Designing a minibinder against ribosomal protein uS7

The target was a protein containing the domain of uS7, a component of the small ribosomal subunit.

Target sequence: MKKIQQKTETNPLSVLRQAIRGVTPDIAVKARRVGGSTHQVPIEIGSTQGKALAIRWLLGASRKRPGRNMAFKLSSELVDAAKGSGDAIRKKEETHRMAEANRAFAHFR

Starting binder, 87 residues: MSSRSRRRRRELTPEEEREIREWARLMLRHPDSFEVLLDVLEFLMKNNNSDARRKLRRLRRAIRAKNPSLENIIEVLAEFVRAHKAQ

Folding the sequences together gives this model.
Amino acid sequence: MKKIQQKTETNPLSVLRQAIRGVTPDIAVKARRVGGSTHQVPIEIGSTQGKALAIRWLLGASRKRPGRNMAFKLSSELVDAAKGSGDAIRKKEETHRMAEANRAFAHFR
Amino acid sequence: MSSRSRRRRRELTPEEEREIREWARLMLRHPDSFEVLLDVLEFLMKNNNSDARRKLRRLRRAIRAKNPSLENIIEVLAEFVRAHKAQ
């Protein structure tokens, strides 16, 4: 019933919103000093910090794409990210896997 | 009365205002990154130009001002969000 009516030819804002949502992490790792040693500790990420990371990863992934036109490269990455693929999505997934692998250190947050 | 209605419409929900402030703060901290993002959005909209592209240019100018103002960026973002909220 509440179906979003999309105009596919003029909807870059919808693609951007979907891409950012998909790339936004919920958790990341931070270097913390524990007992004189540095460990990667999982830290839950608030909405604002997560969006900052998502944008950073999207721009970084775009720069790595072939071609000279940044507008084309970023739009391609945004479309892929909105569908759940692309290098920015992989970076988010890698970050989540790293946080999970270091779960034992979560209580040192 | 009518101007109160307009002010209420211009004043987004508290959640929307909070989100806009956070985006504005991010734009101030990372102006080079957001300039690229805004350039790309403007490019993608060039065939259906008009009001959206004008507002994106205003936002880009606000981020690059000599003395960038958080309040000015918030105001431009709020206008942009209100104009395209129907999505």

The site was almost entirely helical. Its nonpolar residues included P12, L13, L16, I20, I55, L58, L59, A71, F72, L74 and L78. Alongside them lay the basic R17, R21, K51 and R56 and the polar N11, S47, T48 and S75. The binder approached mainly with helices 1 and 2, joined by helix 4 and its tail. Every structure and binding outcome here was predicted by computation, and none was measured.

1. The first variant changed E to P at position 19 in binder helix 1, where the glutamate had formed a salt bridge with target K51. With this substitution, the binder was predicted to grip the target less well, and the starting design was kept. No reliable bound arrangement emerged. Proline removes both the charge and a backbone hydrogen bond donor, and either loss could have mattered.

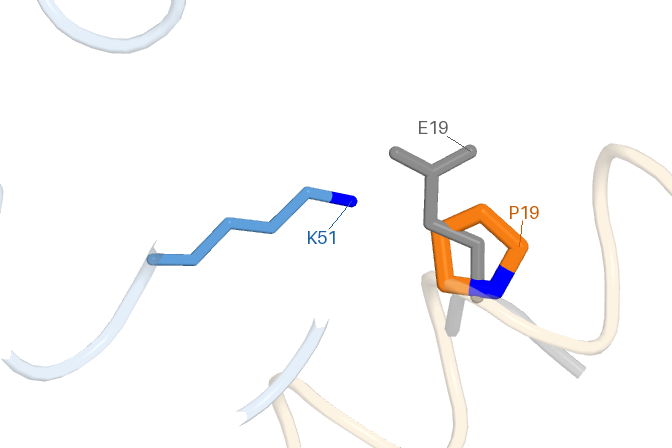
E to P at position 19 near target K51, laid onto the earlier design's pose, with the old side chain gray, the new one orange and target residues blue. Here and below, any dashes link polar atoms that lie close in one sampled model; the discussion ignores those that don't recur across predictions.

2. In helix 2, V went to L at position 40, where the valine had rested against target A71 and L74. When this was introduced, predicted binding declined, so the valine stayed. The binder could not be placed with confidence. Leucine is also nonpolar but reaches farther, which suggested that room here was limited.

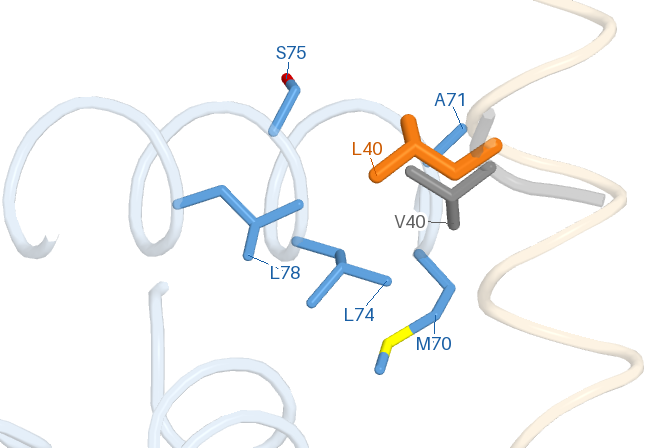
V to L at position 40, with target M70, A71, L74, S75 and L78.

3. Four substitutions came together in helix 2: F to W at position 34, V to A at 36, V to Y at 40 and M to L at 45. The old residues had met target I55, L59 (faintly), A71 and L74, and P12 and L13, respectively. This binder underperformed the starting design in the prediction and was dropped. Its position on the target was uncertain. The larger tryptophan and tyrosine may have crowded the interface, but no single change could be blamed.

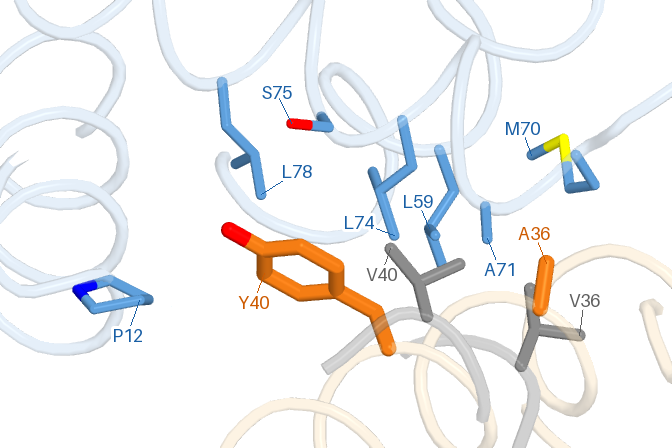
V to Y at position 40 and V to A at 36, with target P12, L59, M70, A71, L74, S75 and L78.

4. In helix 1, L became M at position 26, where the leucine had nestled among target T48, K51 and A52. In the model, this appeared to leave the binder worse at binding, and it was not kept. There was no dependable pose to inspect. Perhaps the flexible methionine filled this spot less snugly than the branched leucine.

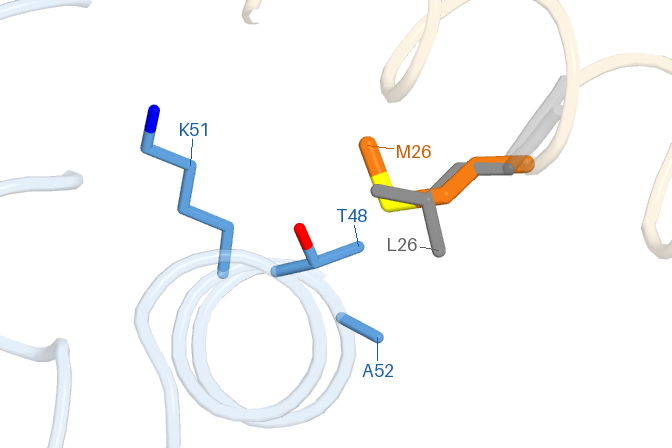
L to M at position 26, laid onto the earlier design's pose, with target T48, K51 and A52.

5. V was changed to P at position 36, early in helix 2, where the valine had only grazed target L59. With proline, the binder was predicted to grip the target far better, and it became the best design so far. The proline sat against L59, and the binder shifted on the target: its E19 paired with target R17, and its V40 reached target S75. The rigid ring may have shaped the start of the helix in a way that seated the whole binder better.

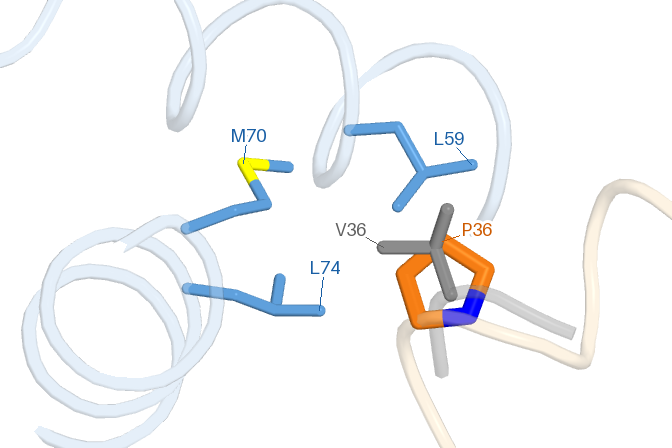
V to P at position 36, with target L59, M70 and L74.

6. The next variant combined E to L at position 22, R to F at 29, V to I at 40 and L to F at 44. Binder E22 had made a hydrogen bond to target S47 and a salt bridge with K51, while R29 had no consistent partner. Binder V40 had touched target A71, L74 and S75, and L44 had touched P12 and S75. Predicted binding declined sharply, and the set was discarded. No trustworthy complex was obtained. Lost polar bonds and added bulk were both plausible causes.

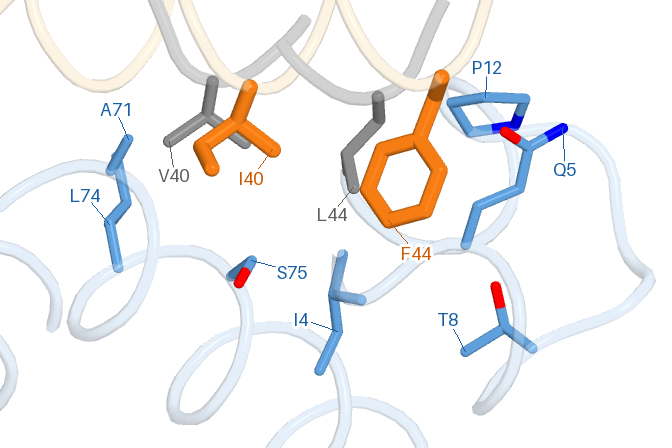
V to I at position 40 and L to F at 44, with target I4, Q5, T8, P12, A71, L74 and S75.

7. In helix 4, F became W at position 80, where the phenylalanine had lain against target L13. The binder bearing tryptophan fell far below the best design so far in the prediction, so phenylalanine was retained. The new ring made no lasting contact with the target. It was probably too large to take up the same position.

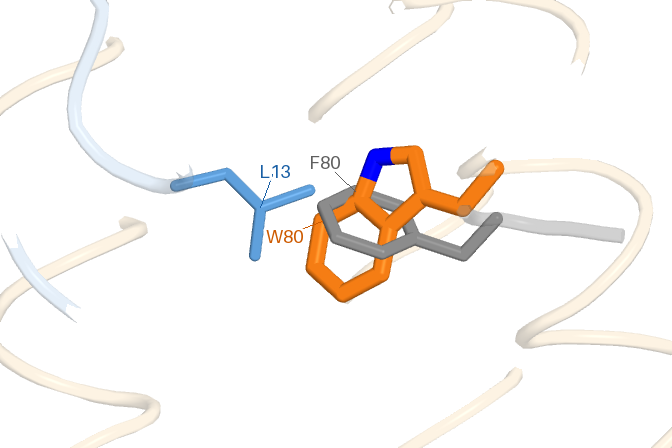
F to W at position 80, with target L13.

8. M went to A at position 45 in helix 2, where the methionine had covered target P12. In the model, this left the binder much worse at binding, and it was set aside. Alanine had no stable contact with the target, presumably because a lone methyl group could not span the gap.

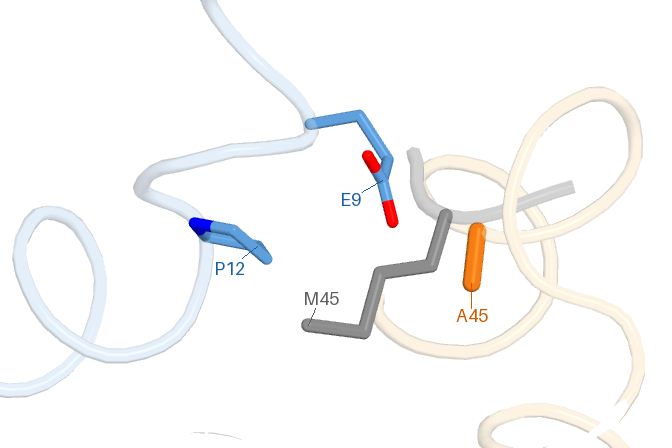
M to A at position 45, with target E9 and P12.

9. E was changed to K at position 19, where the glutamate now formed a salt bridge with target R17. With lysine, the predicted grip was far weaker, and the glutamate stayed. The model found no convincing placement. A positive charge would likely be repelled by target R17 and K51. Together with the earlier proline result, this suggested that the position needed an acid.

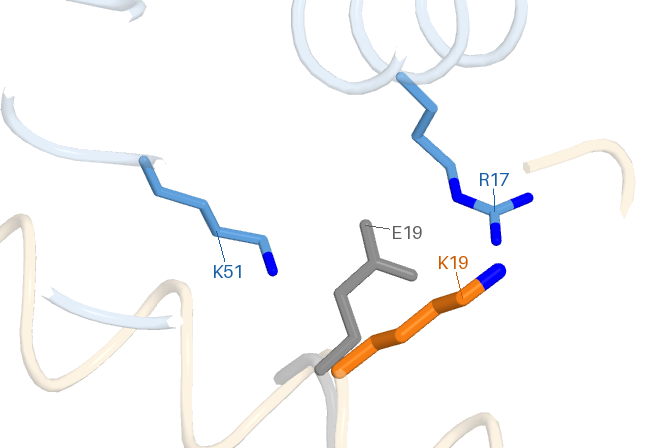
E to K at position 19, laid onto the earlier design's pose, with target R17 and K51.

10. This variant carried E to F at position 22, V to I at 40, L to F at 44 and M to W at 45. Binder E22 had bonded to target S47 and K51, V40 had met A71, L74 and S75, L44 had met P12 and S75, and M45 had met P12. Computed binding declined steeply, and none of the changes was kept. The bound geometry was unresolved. Every new side chain was larger and a salt bridge partner was gone, but these effects could not be separated.

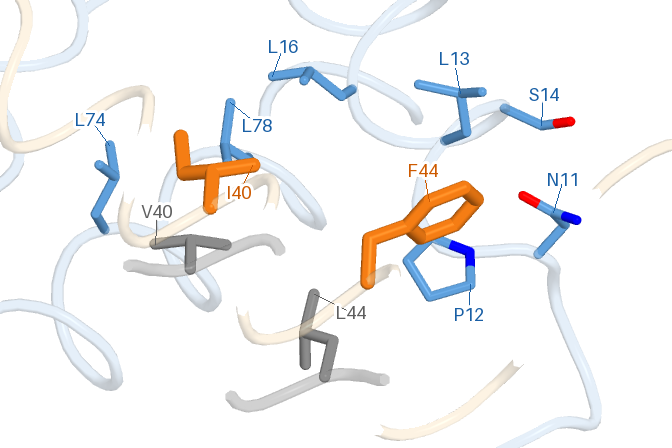
V to I at position 40 and L to F at 44, laid onto the earlier design's pose, with target N11, P12, L13, S14, L16, L74 and L78.

11. M became L at position 45, replacing the methionine that lay on target P12. This binder was predicted to underperform the best design so far by a wide margin and was dropped. Yet leucine still touched P12, and binder H84 gained a contact with target N11, so the contacts did not explain the loss. Since alanine had also fared poorly, methionine's length and flexibility may have mattered.

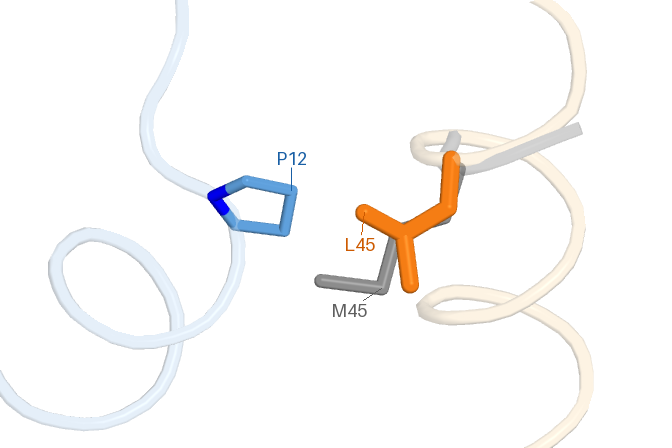
M to L at position 45, with target P12.

12. The substitutions here were L to N at position 26, L to I at 37, M to N at 45 and A to S at 86. Binder L26 had touched target T48, K51 and A52, L37 had touched I55, M45 had touched P12, and A86 in the tail had touched N11. In the model, the binder appeared much worse at binding, and the variant was abandoned. It could not be positioned reliably. Burying polar asparagines in place of nonpolar residues was a likely cost, though neither was tested alone.

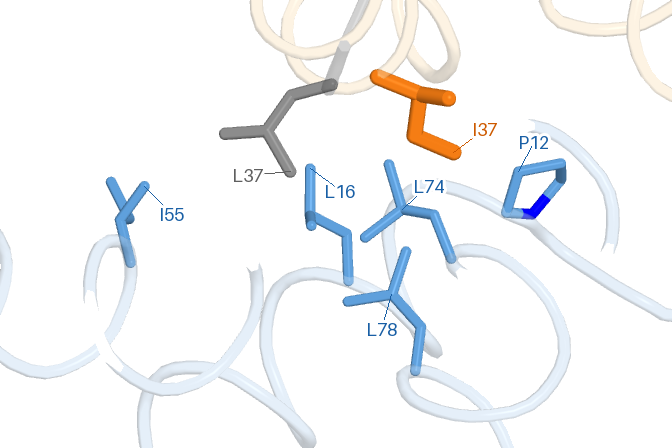
L to I at position 37, with target P12, L16, I55, L74 and L78.

13. In helix 1, W went to Y at position 23, where the tryptophan had leaned on target I20, K51 and I55. With tyrosine, the binder was predicted to grip better, and it became the best design so far. The smaller ring kept I20 and K51 but gave up I55. Elsewhere, binder E15 gained a salt bridge with target R21, and binder R25 a hydrogen bond to target T48. A slimmer aromatic may have let helix 1 settle where these bonds could form.

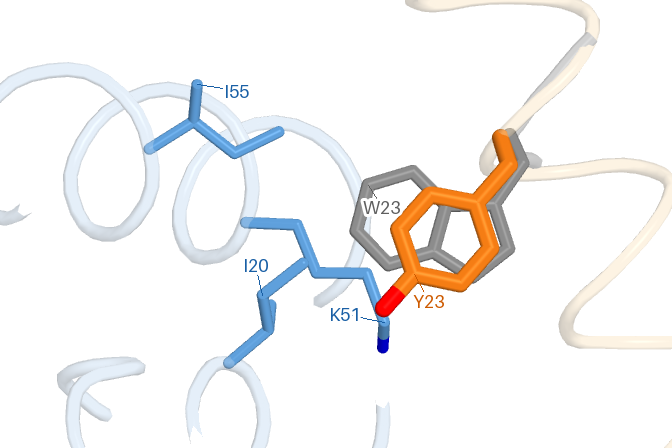
W to Y at position 23, with target I20, K51 and I55.

14. S was changed to E at position 33 in helix 2, where the serine had just brushed target I55 and L59. Predicted binding held about steady, and the change was not adopted. The glutamate lay along target R56 and L59 and formed a salt bridge with R56. Such a pair can add little, possibly because both charges must shed water to meet.

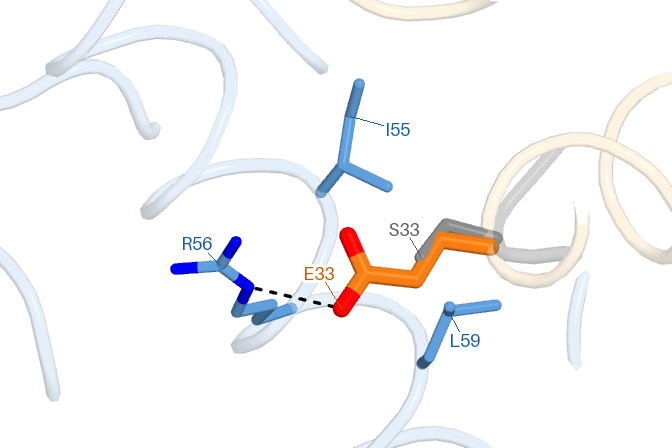
S to E at position 33, with target I55, R56 and L59.

15. E became W at position 22, where the glutamate had bonded to target S47 and K51. In the prediction, this binder trailed the best design so far badly, so the glutamate remained. No credible pose was found. Tryptophan is bulky and cannot form the salt bridge. All the replacements tried here were large and nonpolar, and this isolated one supported a need for a polar, probably acidic, residue.

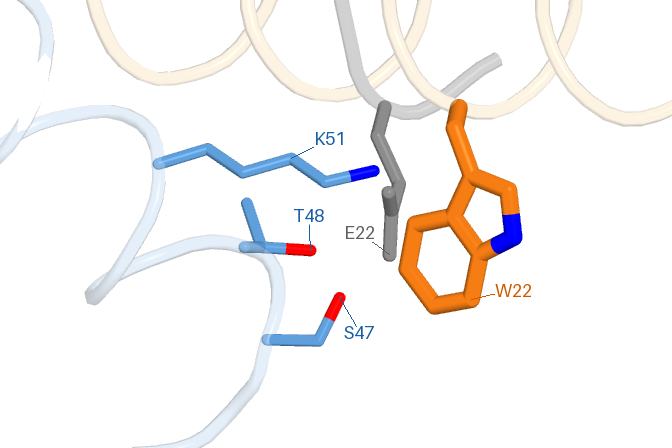
E to W at position 22, with target S47, T48 and K51.

16. V went to G at position 40, removing the side chain that met target A71, L74 and S75. In the model, this left the binder worse at binding, and it was rejected. Glycine only skimmed those residues and L78. Binder E22 gained contacts with target S47 and T48, but binder R25 lost its hydrogen bond to T48, and binder H84 and A86 lost their hold on target N11. Given the leucine result, the position seemed to suit a small side chain, while glycine may have left a gap or loosened the helix.

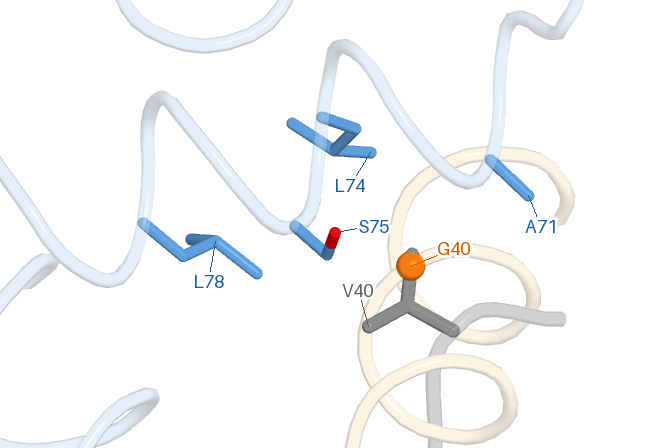
V to G at position 40, with target A71, L74, S75 and L78.

17. This variant joined L to V at position 28, S to E at 33, L to F at 37 and V to A at 40. Binder L28 had no regular target contact, and S33 had lightly touched target I55 and L59. Binder L37 had met target I55 and L74, and V40 had met A71, L74 and S75. With these substitutions, the predicted grip improved, and all four passed into the best design so far. Binder F37 reached broadly across target L16, I55, L58, L59, L74 and L78, while A40 kept L74 and S75. Binder E33 paired with target R56 and touched L59, F43 gained target F72, and V28 still had no regular partner. The ring may have filled a nonpolar hollow, with alanine making room one helical turn away. That remained an inference, since only the glutamate had been tested alone, with little effect.

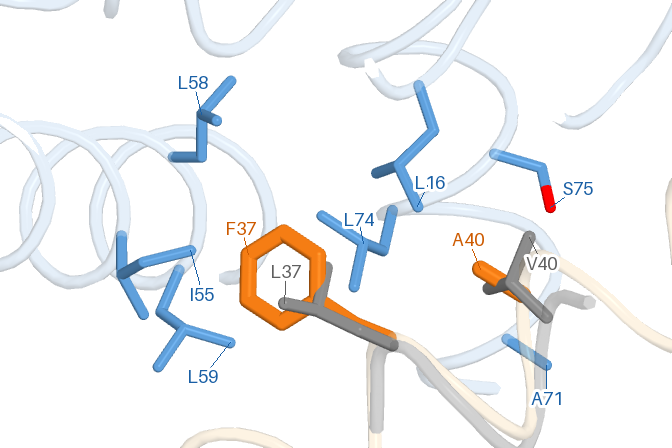
L to F at position 37 and V to A at 40, with target L16, I55, L58, L59, A71, L74 and S75.

18. In helix 1, R was changed to E at position 25, where the arginine had hydrogen bonded to target T48. Computed binding was essentially unchanged, and the arginine was kept. The glutamate made only glancing contact with T48. The hydrogen bond therefore seemed dispensable, and the position tolerated either charge.

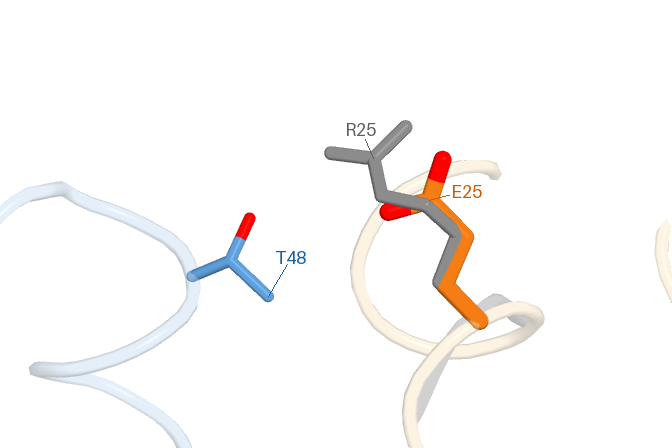
R to E at position 25, with target T48.

19. P became M at position 36, where the proline had sat against target L59. The binder bearing methionine underperformed the best design so far in the prediction, so proline stayed. Methionine still touched L59, but the binder lost its bonds from R25 to target T48, from E33 to target R56 and from the H84 backbone to target N11. Since proline had outdone both valine and methionine, its value probably lay in its compact shape and backbone constraint more than in nonpolar contact alone.

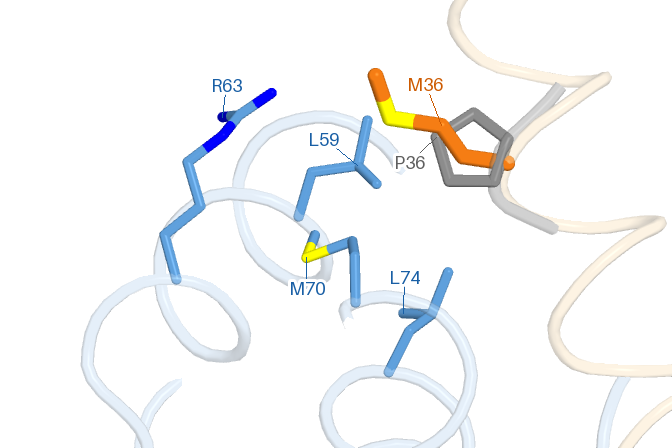
P to M at position 36, with target L59, R63, M70 and L74.

The best design overall was variant 17. It differed from the start by W to Y at position 23, L to V at 28, S to E at 33, V to P at 36, L to F at 37 and V to A at 40. It was predicted to bind far better than the starting design, with a confidently modelled interface.

Final sequence: MSSRSRRRRRELTPEEEREIREYARLMVRHPDEFEPFLDALEFLMKNNNSDARRKLRRLRRAIRAKNPSLENIIEVLAEFVRAHKAQ

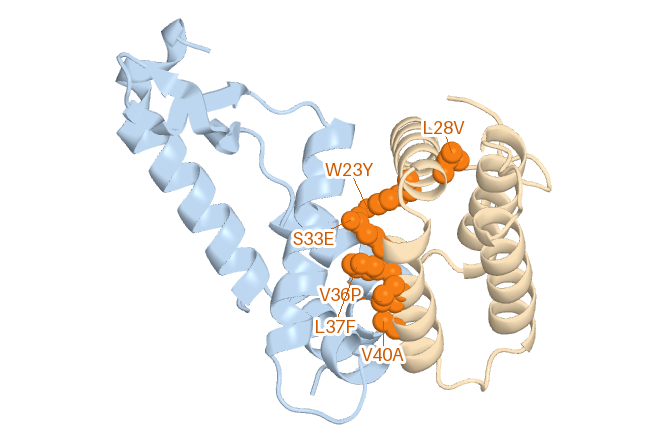
The final complex, with the target pale blue, the binder pale orange and side chains that differ from the start as orange spheres.

The predictions favored a closely fitted nonpolar core on binder helix 2, with proline at position 36 against target L59. The best combination also put phenylalanine at 37 among target L16, I55, L58, L59, L74 and L78, and a small residue at 40 beside target L74 and S75. Around this core, they favored binder Y23 against target I20 and K51, L26 against T48, K51 and A52, M45 on P12, and F80 on L13. The target's basic edge called for acids on helix 1, especially binder E19 facing target R17 and R21, and E22 facing S47 and K51. Polar bonds from binder positions 25 and 33 seemed optional. The predictions argued against removing or reversing the charges at 19 and 22, using leucine or glycine at 40, replacing the methionine at 45, and placing tryptophan at 22, 23 or 80.